# Fitting a nanobody to the strand and helix of an anti-anti-sigma factor

The site on this gammaproteobacterial anti-anti-sigma factor posed a mixed chemical problem. An N-terminal strand offered backbone hydrogen bonds, while the neighbouring helix set acidic side chains among hydrophobic ones. A nanobody had to cover the oily surface without leaving polar groups stripped of water and unpartnered. All structures and binding outcomes here came from a prediction model, and none was measured.

Target sequence: MQVQYKTTARQTRITLSGELTIYQVADVKALLLDEAKGLDKKVLLDLSRVEELDTAGVQLLFMLKKLVLQQGGTLAISDVSESAKNILDCLNCGATFGLSEAAA

Starting nanobody: EVQLLESGGGEVQPGGSLRLSCAASGSIFSKNTSSWYRQAPGKQREWVSTISRSGVILYAESVKGRFTISRDNAKNTLYLQMSSLRAEDTAVYYCARNKTSSSPGFDLQKYWGQGTLVTVKP

Co-folded model of the target and the binder:
Amino acid sequence: MQVQYKTTARQTRITLSGELTIYQVADVKALLLDEAKGLDKKVLLDLSRVEELDTAGVQLLFMLKKLVLQQGGTLAISDVSESAKNILDCLNCGATFGLSEAAA
Amino acid sequence: EVQLLESGGGEVQPGGSLRLSCAASGSIFSKNTSSWYRQAPGKQREWVSTISRSGVILYAESVKGRFTISRDNAKNTLYLQMSSLRAEDTAVYYCARNKTSSSPGFDLQKYWGQGTLVTVKP
């Protein structure tokens, strides 16, 4: 599991790669809390390299959205892998992260 | 050279309490994200609790309300106060600390301790 950040004056990109399941979510959350700067900006979450996502991983995404909103920012998923999309679709939460048809 | 050494494990009755400690040696930042994990015999390692560099605290649902993570940055020591212990809490407990304080492109690399055994007798 890898986490990458790119922060500019206008936006923050967070890229997650690998598995995001019950076995990784604590590590990823802790790193996000330590390294995630610019959460008061437009935060784009790139999940295109997420190979596996479970319900614990989705709970992490909701928690990240709450944290970003509390700091005055916004959170949306900019890209998503097929496996991650399938889980988000099964849970009916894609619209929460901007994955509606209007976001294409 | 960095070493993490857990202590404070032992045998306890259900409902009892233990305090685990994790002392760090070597040149790692005491404020780096630190965590407790546990592994019961024949099971996969599971996450227990984390305290982030900024001081945000996270717990696994199975221990929320019963365990308290803390740290003493001056002593470079991580703690886990465990109360209301149950048989299901029996495991070897490991501390872990992130190797880096900040950097893009992290592999989530950690230093790991050797573990301390907690046994909750039936």

Residues are numbered sequentially along each chain, not by an antibody scheme. Each design was made from, and compared with, the best one so far, called the reference.

## CDR3 between strand and helix

Leu108→Arg replaced a residue in the binder's CDR3 loop that lay against target Met1, Asp27 and Val28. With arginine in place, the target was predicted to be engaged worse than by the reference, the starting nanobody. No reliable bound arrangement emerged. A charged group was probably ill suited to this partly hydrophobic spot, despite the nearby aspartate.

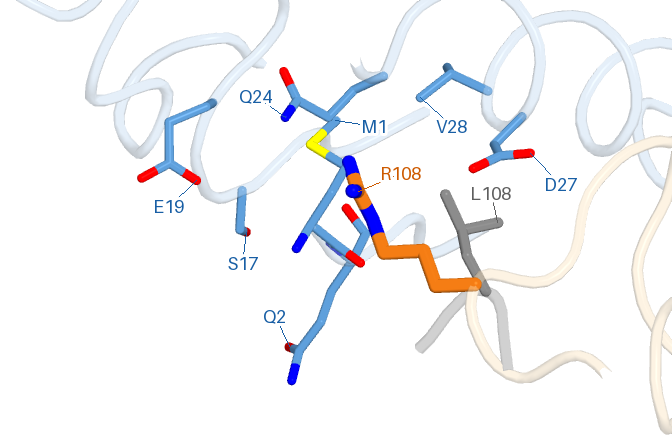
Leu108→Arg overlaid on the reference pose, with the old side chain gray, the new one orange, and target residues including Met1, Asp27 and Val28 blue. Each close-up shows one of several predicted models, with close polar atoms joined by dashes; the text counts only contacts that most of the models share.

Phe106→His altered a CDR3 residue whose ring touched target Leu31 and Glu35, and whose backbone hydrogen-bonded to that of target Val3. According to the prediction, histidine made the binder worse at holding the target. The complex was too uncertain to read contacts from, but a smaller, more polar ring may have covered Leu31 poorly.

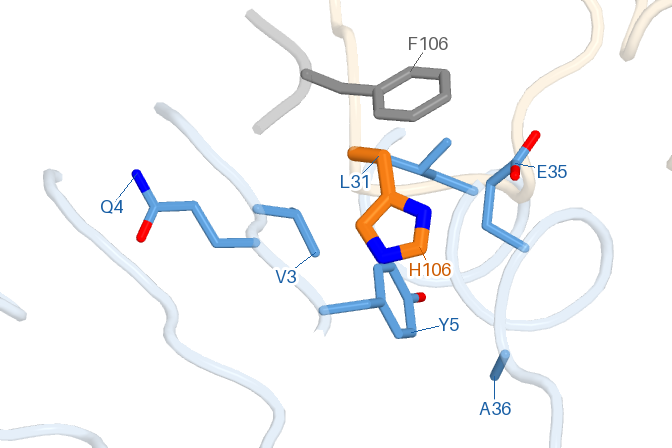
Phe106→His overlaid on the reference pose, near target Val3, Tyr5, Leu31 and Glu35.

## CDR2 at the acidic end of the helix

Ser54→Lys lengthened a CDR2 residue that only grazed target Asp34. With lysine, the binder's modelled hold tightened, and this design became the reference. Lys54 rested against Asp34, made hydrogen bonds with it involving both backbones, and formed a salt bridge with target Glu35. A long, positive side chain apparently suited the two adjacent acids.

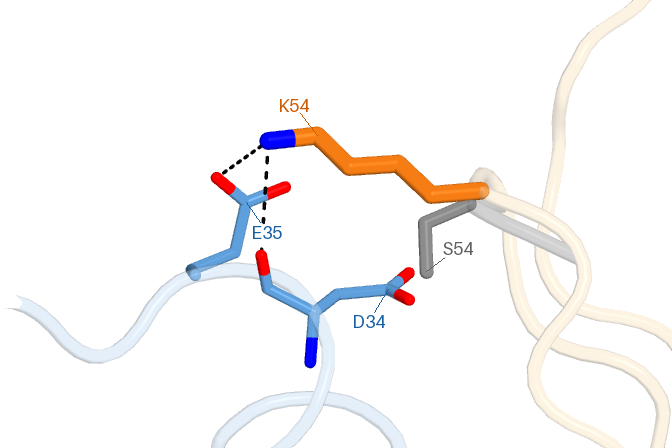
Ser54→Lys beside target Asp34 and Glu35, with the earlier binder overlaid on the new pose.

## Around the target's Asp27 and Leu31

Leu108→Ile moved the branch point of the binder side chain touching target Met1, Asp27 and Val28. Predicted binding worsened. Ile108 kept leucine's backbone hydrogen bond to Met1 and still touched Met1 and Asp27, but it missed Val28. Binder Phe106 also lost contact with target Glu35. Since the two isomers are similarly hydrophobic, shape seemed to matter.

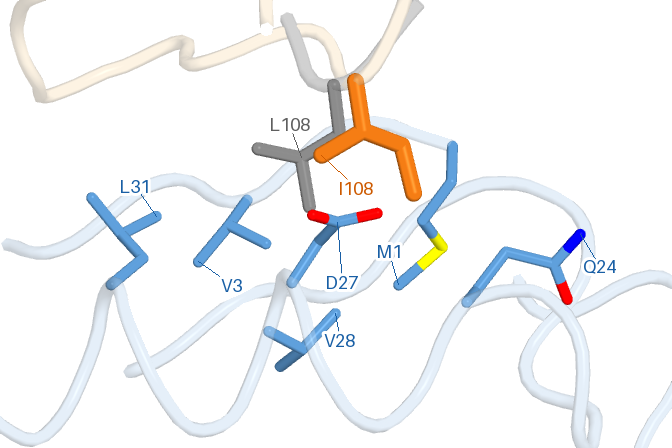
Leu108→Ile among target Met1, Val3, Asp27, Val28 and Leu31.

Phe106→Pro changed the binder residue that paired with target Val3 and leaned on Leu31 and Glu35. With proline in place, computed engagement was poorer than for the reference. Pro106 kept only the Leu31 contact, and binder Leu108 lost target Val28. Proline has no amide hydrogen and restricts the backbone, either of which could explain the missing bond to Val3.

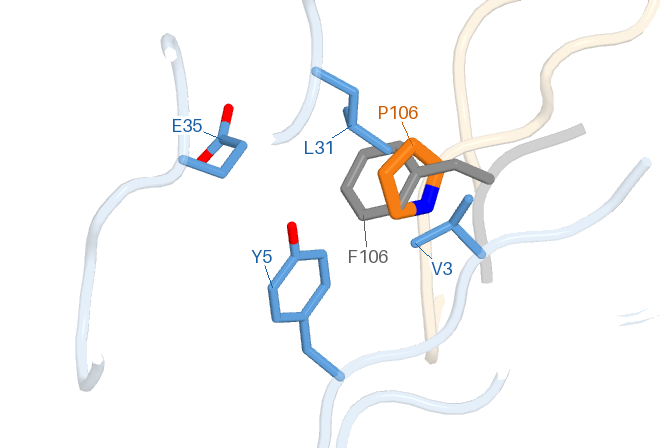
Phe106→Pro with target Val3, Tyr5, Leu31 and Glu35.

Ser35→Tyr enlarged a CDR1 residue that made only glancing contact with target Asp27. The prediction had this binder holding the target far worse, and gave no dependable placement. There may have been too little room for an aromatic ring.

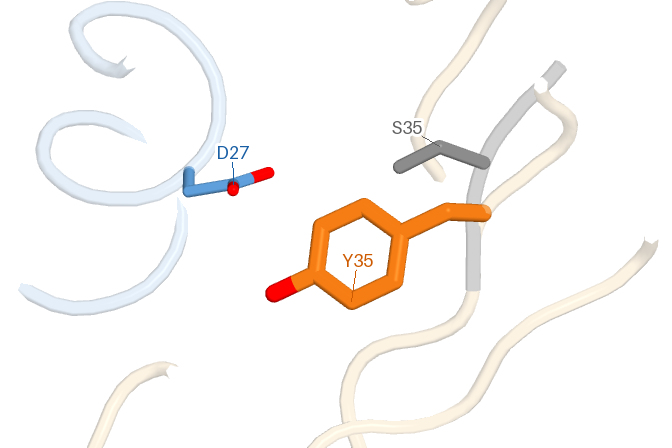
Ser35→Tyr near target Asp27.

## Facing the target's Asp34 and Glu35

Lys54→His exchanged the CDR2 residue that hydrogen-bonded to target Asp34 and paired with Glu35. With histidine, the predicted hold loosened. His54 still touched and hydrogen-bonded to Asp34, but the salt bridge was gone, plausibly because histidine is shorter and mostly uncharged.

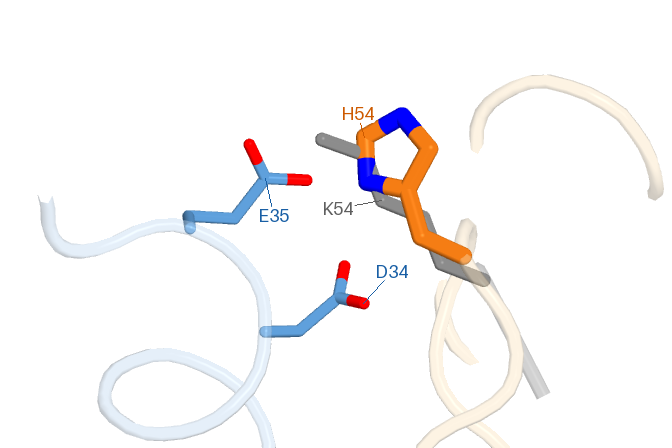
Lys54→His beside target Asp34 and Glu35.

Lys54→Tyr put a phenol in place of the same lysine, the partner of target Asp34 and Glu35. Computed binding worsened greatly, and the binder could not be positioned with confidence. Tyrosine lacks the positive charge, and its rigid bulk may have added a penalty that serine and histidine avoided.

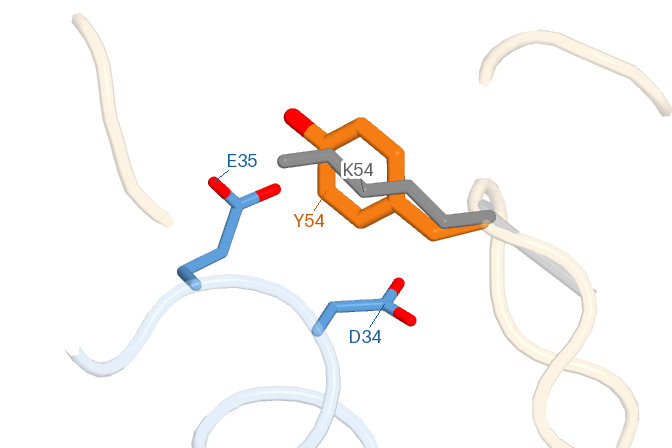
Lys54→Tyr overlaid on the reference pose, beside target Asp34 and Glu35.

## The N-terminal strand and the adjoining helix face

Leu108→Gly removed the binder side chain that met target Met1, Asp27 and Val28. With glycine in place, the target was expected to be engaged far worse than by the reference. No trustworthy complex resulted. The mutation probably left hydrophobic surface uncovered and made CDR3 more flexible.

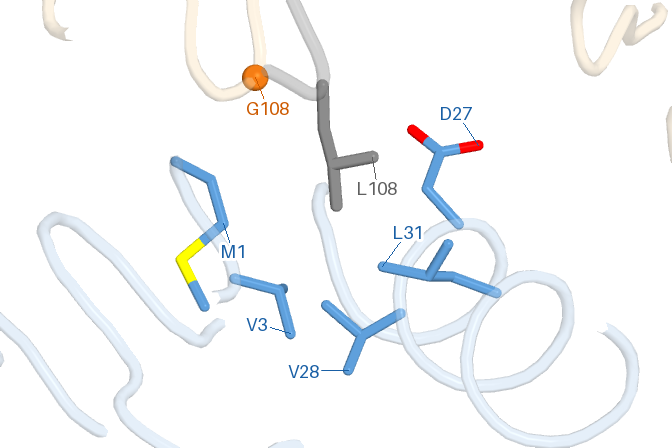
Leu108→Gly overlaid on the reference pose, among target Met1, Asp27 and Val28.

Pro104→Ala replaced a CDR3 proline that lightly brushed target Gln4. According to the prediction, the binder was about as good at holding the target as before, and the reference kept proline. Ala104 skimmed target Gln4 and Tyr5, while binder Phe106 gained contact with Tyr5. The proline ring therefore seemed dispensable.

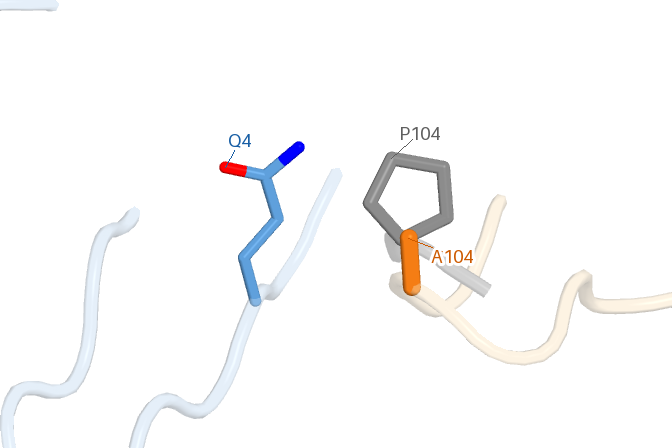
Pro104→Ala near target Gln4.

Ser35→Lys placed a positive charge where the CDR1 serine just reached target Asp27. With lysine, the modelled hold loosened sharply, leaving no credible arrangement to inspect. Together with the tyrosine result, this suggested that limited space outweighed any attraction to the aspartate.

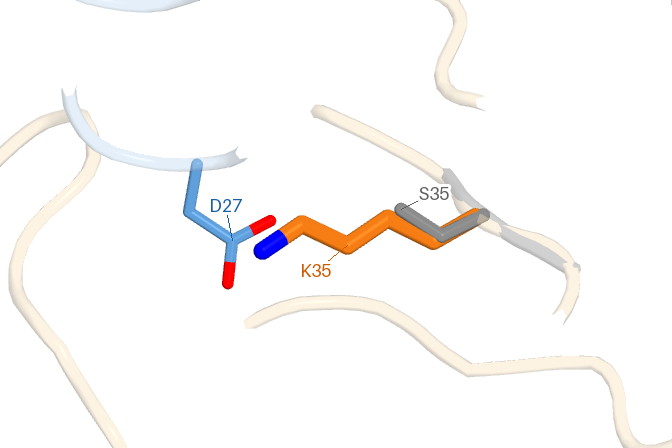
Ser35→Lys overlaid on the reference pose, near target Asp27.

Phe106→Tyr added a hydroxyl to the binder ring lying on target Leu31 and Glu35. Predicted binding held about level, and the reference kept phenylalanine. Tyr106 preserved those contacts and the backbone bond to target Val3, and added packing against Val3 and Tyr5. A six-membered aromatic ring appeared sufficient, with the extra contacts bringing no evident gain.

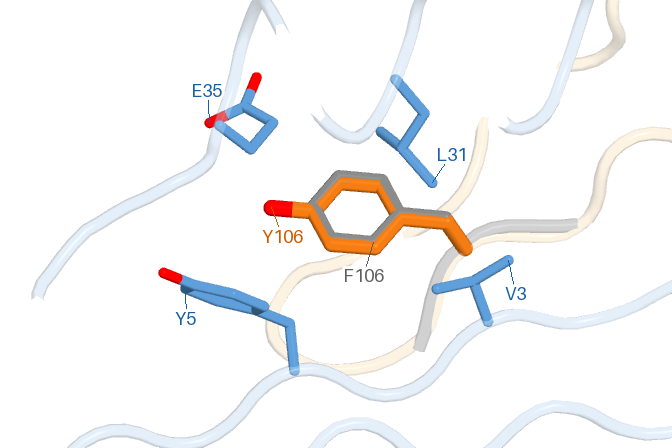
Phe106→Tyr with target Val3, Tyr5, Leu31 and Glu35.

Leu108→Trp introduced an indole where the binder's leucine sat against target Met1, Asp27 and Val28. With tryptophan in place, predicted engagement fell far below that of the reference. The binding geometry was unresolved, and the broad, flat ring was probably a poor match for the space.

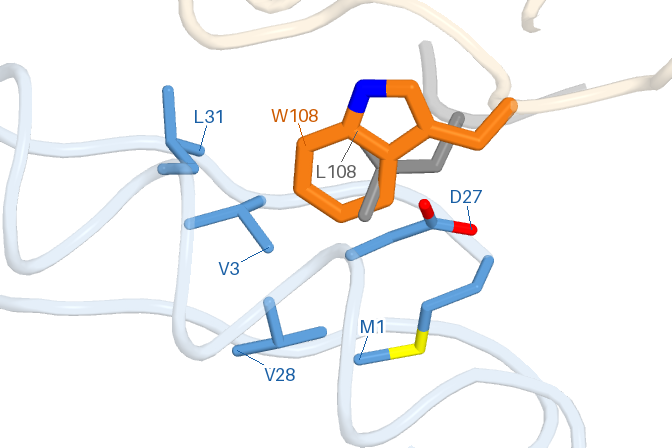
Leu108→Trp among target Met1, Val3, Asp27, Val28 and Leu31.

Gly105→Ser gave a side chain to a CDR3 residue in faint contact with target Val3 and Gln4. The prediction had this binder holding the target better, and it became the reference, with Lys54 retained. Ser105 touched the same residues just as faintly, so the contacts did not explain the gain. Serine may have steadied the loop beside the strand.

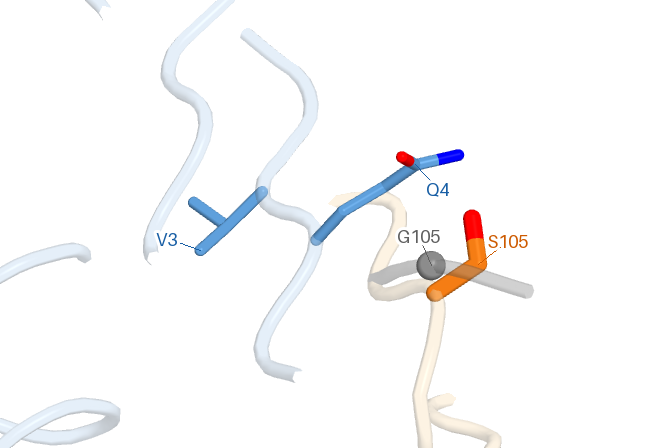
Gly105→Ser beside target Val3 and Gln4.

## CDR2 along the helix

Ser52→His replaced a CDR2 serine that hydrogen-bonded to target Asp34. With histidine, the computed hold became much looser, and no convincing complex formed. The ring probably could not fit where the small serine approached the aspartate.

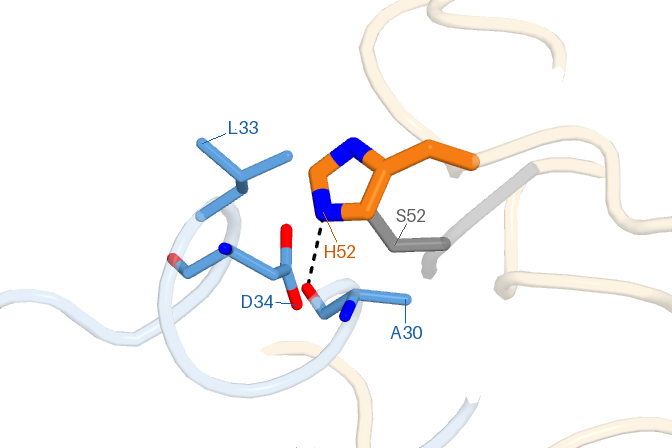
Ser52→His near target Ala30, Leu33 and Asp34.

Leu58→Tyr changed a CDR2 residue resting on target Lys29 and Ala30. Modelled binding worsened. Tyr58 kept Ala30 but traded Lys29 for Leu33. Binder Arg53 and Lys54 lost backbone hydrogen bonds to target Asp34, and binder Gln44 lost its bond to target Tyr23. Such scattered losses suggested that the larger ring had shifted the whole binder.

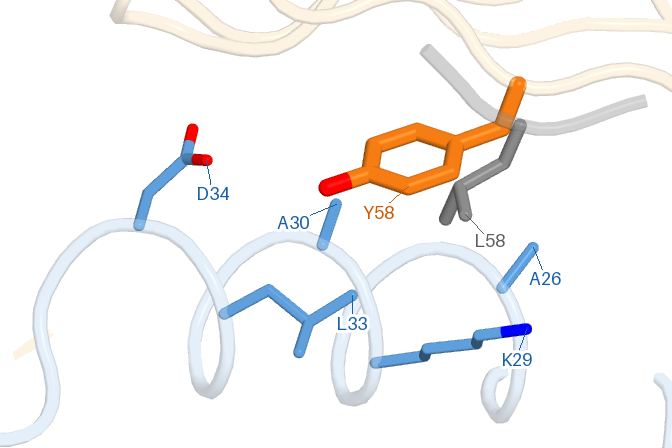
Leu58→Tyr with target Lys29, Ala30, Leu33 and Asp34.

## CDR3 and its surroundings

Ser101→Glu added a negative charge at a CDR3 position with no persistent target contact. With glutamate in place, the target was predicted to be engaged better, and the mutation joined Lys54 and Ser105 in the reference. Glu101 also lacked a steady partner, and binder Phe106 lost its contact with target Glu35. The contacts offered no explanation for the improvement.

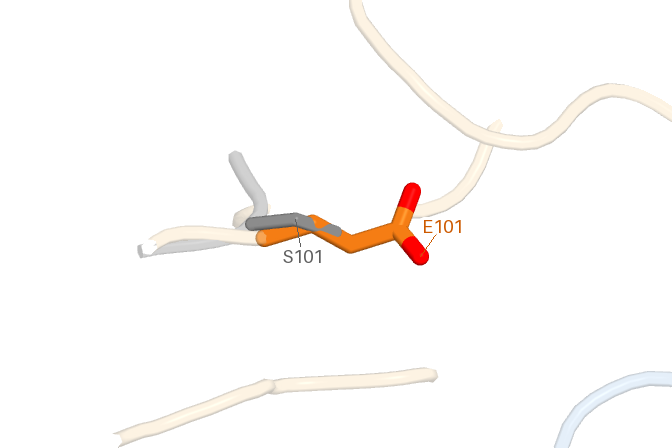
Ser101→Glu, with no target residue near enough to be drawn.

Leu108→Tyr replaced the binder leucine, which now touched target Val3 as well as Met1, Asp27 and Val28. According to the prediction, tyrosine made the binder far worse at holding the target. Tyr108 kept the backbone bond to Met1 and most of the packing, but met target Leu31 instead of Val28. Binder Pro104 also lost target Lys6. As with isoleucine, the missing Val28 contact pointed to a mismatch in shape.

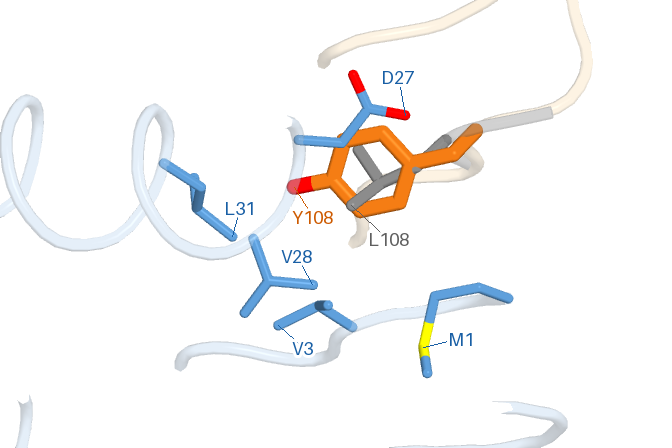
Leu108→Tyr among target Met1, Val3, Asp27, Val28 and Leu31.

Ser105→Gly removed the CDR3 serine, which in this reference hydrogen-bonded to target Gln4. With glycine, the predicted hold loosened, so serine stayed. Gly105 only grazed target Val3 and Gln4, although binder Phe106 regained target Glu35. The lost hydrogen bond, a more flexible loop, or both could have been responsible.

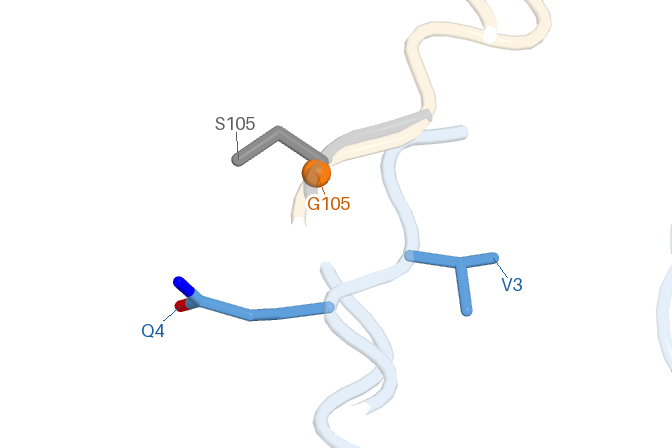
Ser105→Gly beside target Val3 and Gln4.

## The whole interface

The best design of the series carried Ser54→Lys, Ser101→Glu and Gly105→Ser. It was predicted to bind far better than the starting nanobody, with moderate confidence in the modelled interface.

Final sequence: EVQLLESGGGEVQPGGSLRLSCAASGSIFSKNTSSWYRQAPGKQREWVSTISRKGVILYAESVKGRFTISRDNAKNTLYLQMSSLRAEDTAVYYCARNKTESSPSFDLQKYWGQGTLVTVKP

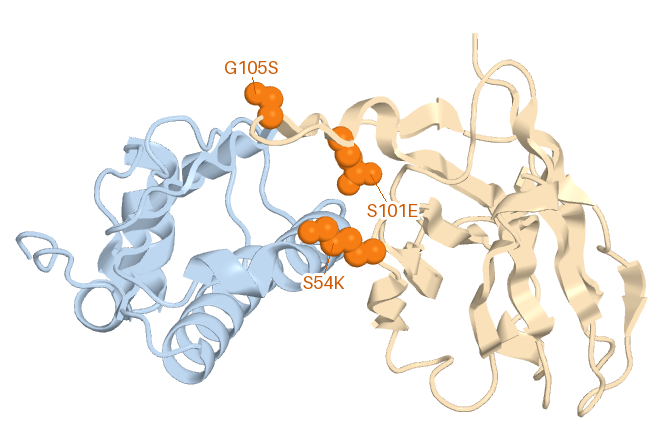
The final complex, with the target pale blue, the binder pale orange, and side chains that differ from the start as orange spheres.

The predictions favored a CDR3 that ran along the target's strand, with binder residues 104, 106 and 108 making backbone hydrogen bonds to target Tyr5, Val3 and Met1, respectively. Leucine at 108, reaching target Val28, outranked every alternative tried. Position 106 did best with phenylalanine or tyrosine against target Leu31. Serine was preferred to glycine at 105, and 104 accepted proline or alanine. Glutamate was favored over serine at 101, for no clear structural reason.

Along the helix, the predictions favored a small serine at binder position 52 beside target Asp34, a long, positive lysine at 54 for Glu35, and leucine at 58 against Lys29 and Ala30. Binder Gln44, Trp47, Arg53, Val56 and Lys110 also made contacts but were never varied. The models argued against bulkier side chains at binder positions 35, 52 and 58, neutral rings at 54, histidine or proline at 106, and any reshaping of Leu108. A nearby target acid was not enough to justify a positive charge, which helped predicted binding at 54 but hurt it at 35 and 108.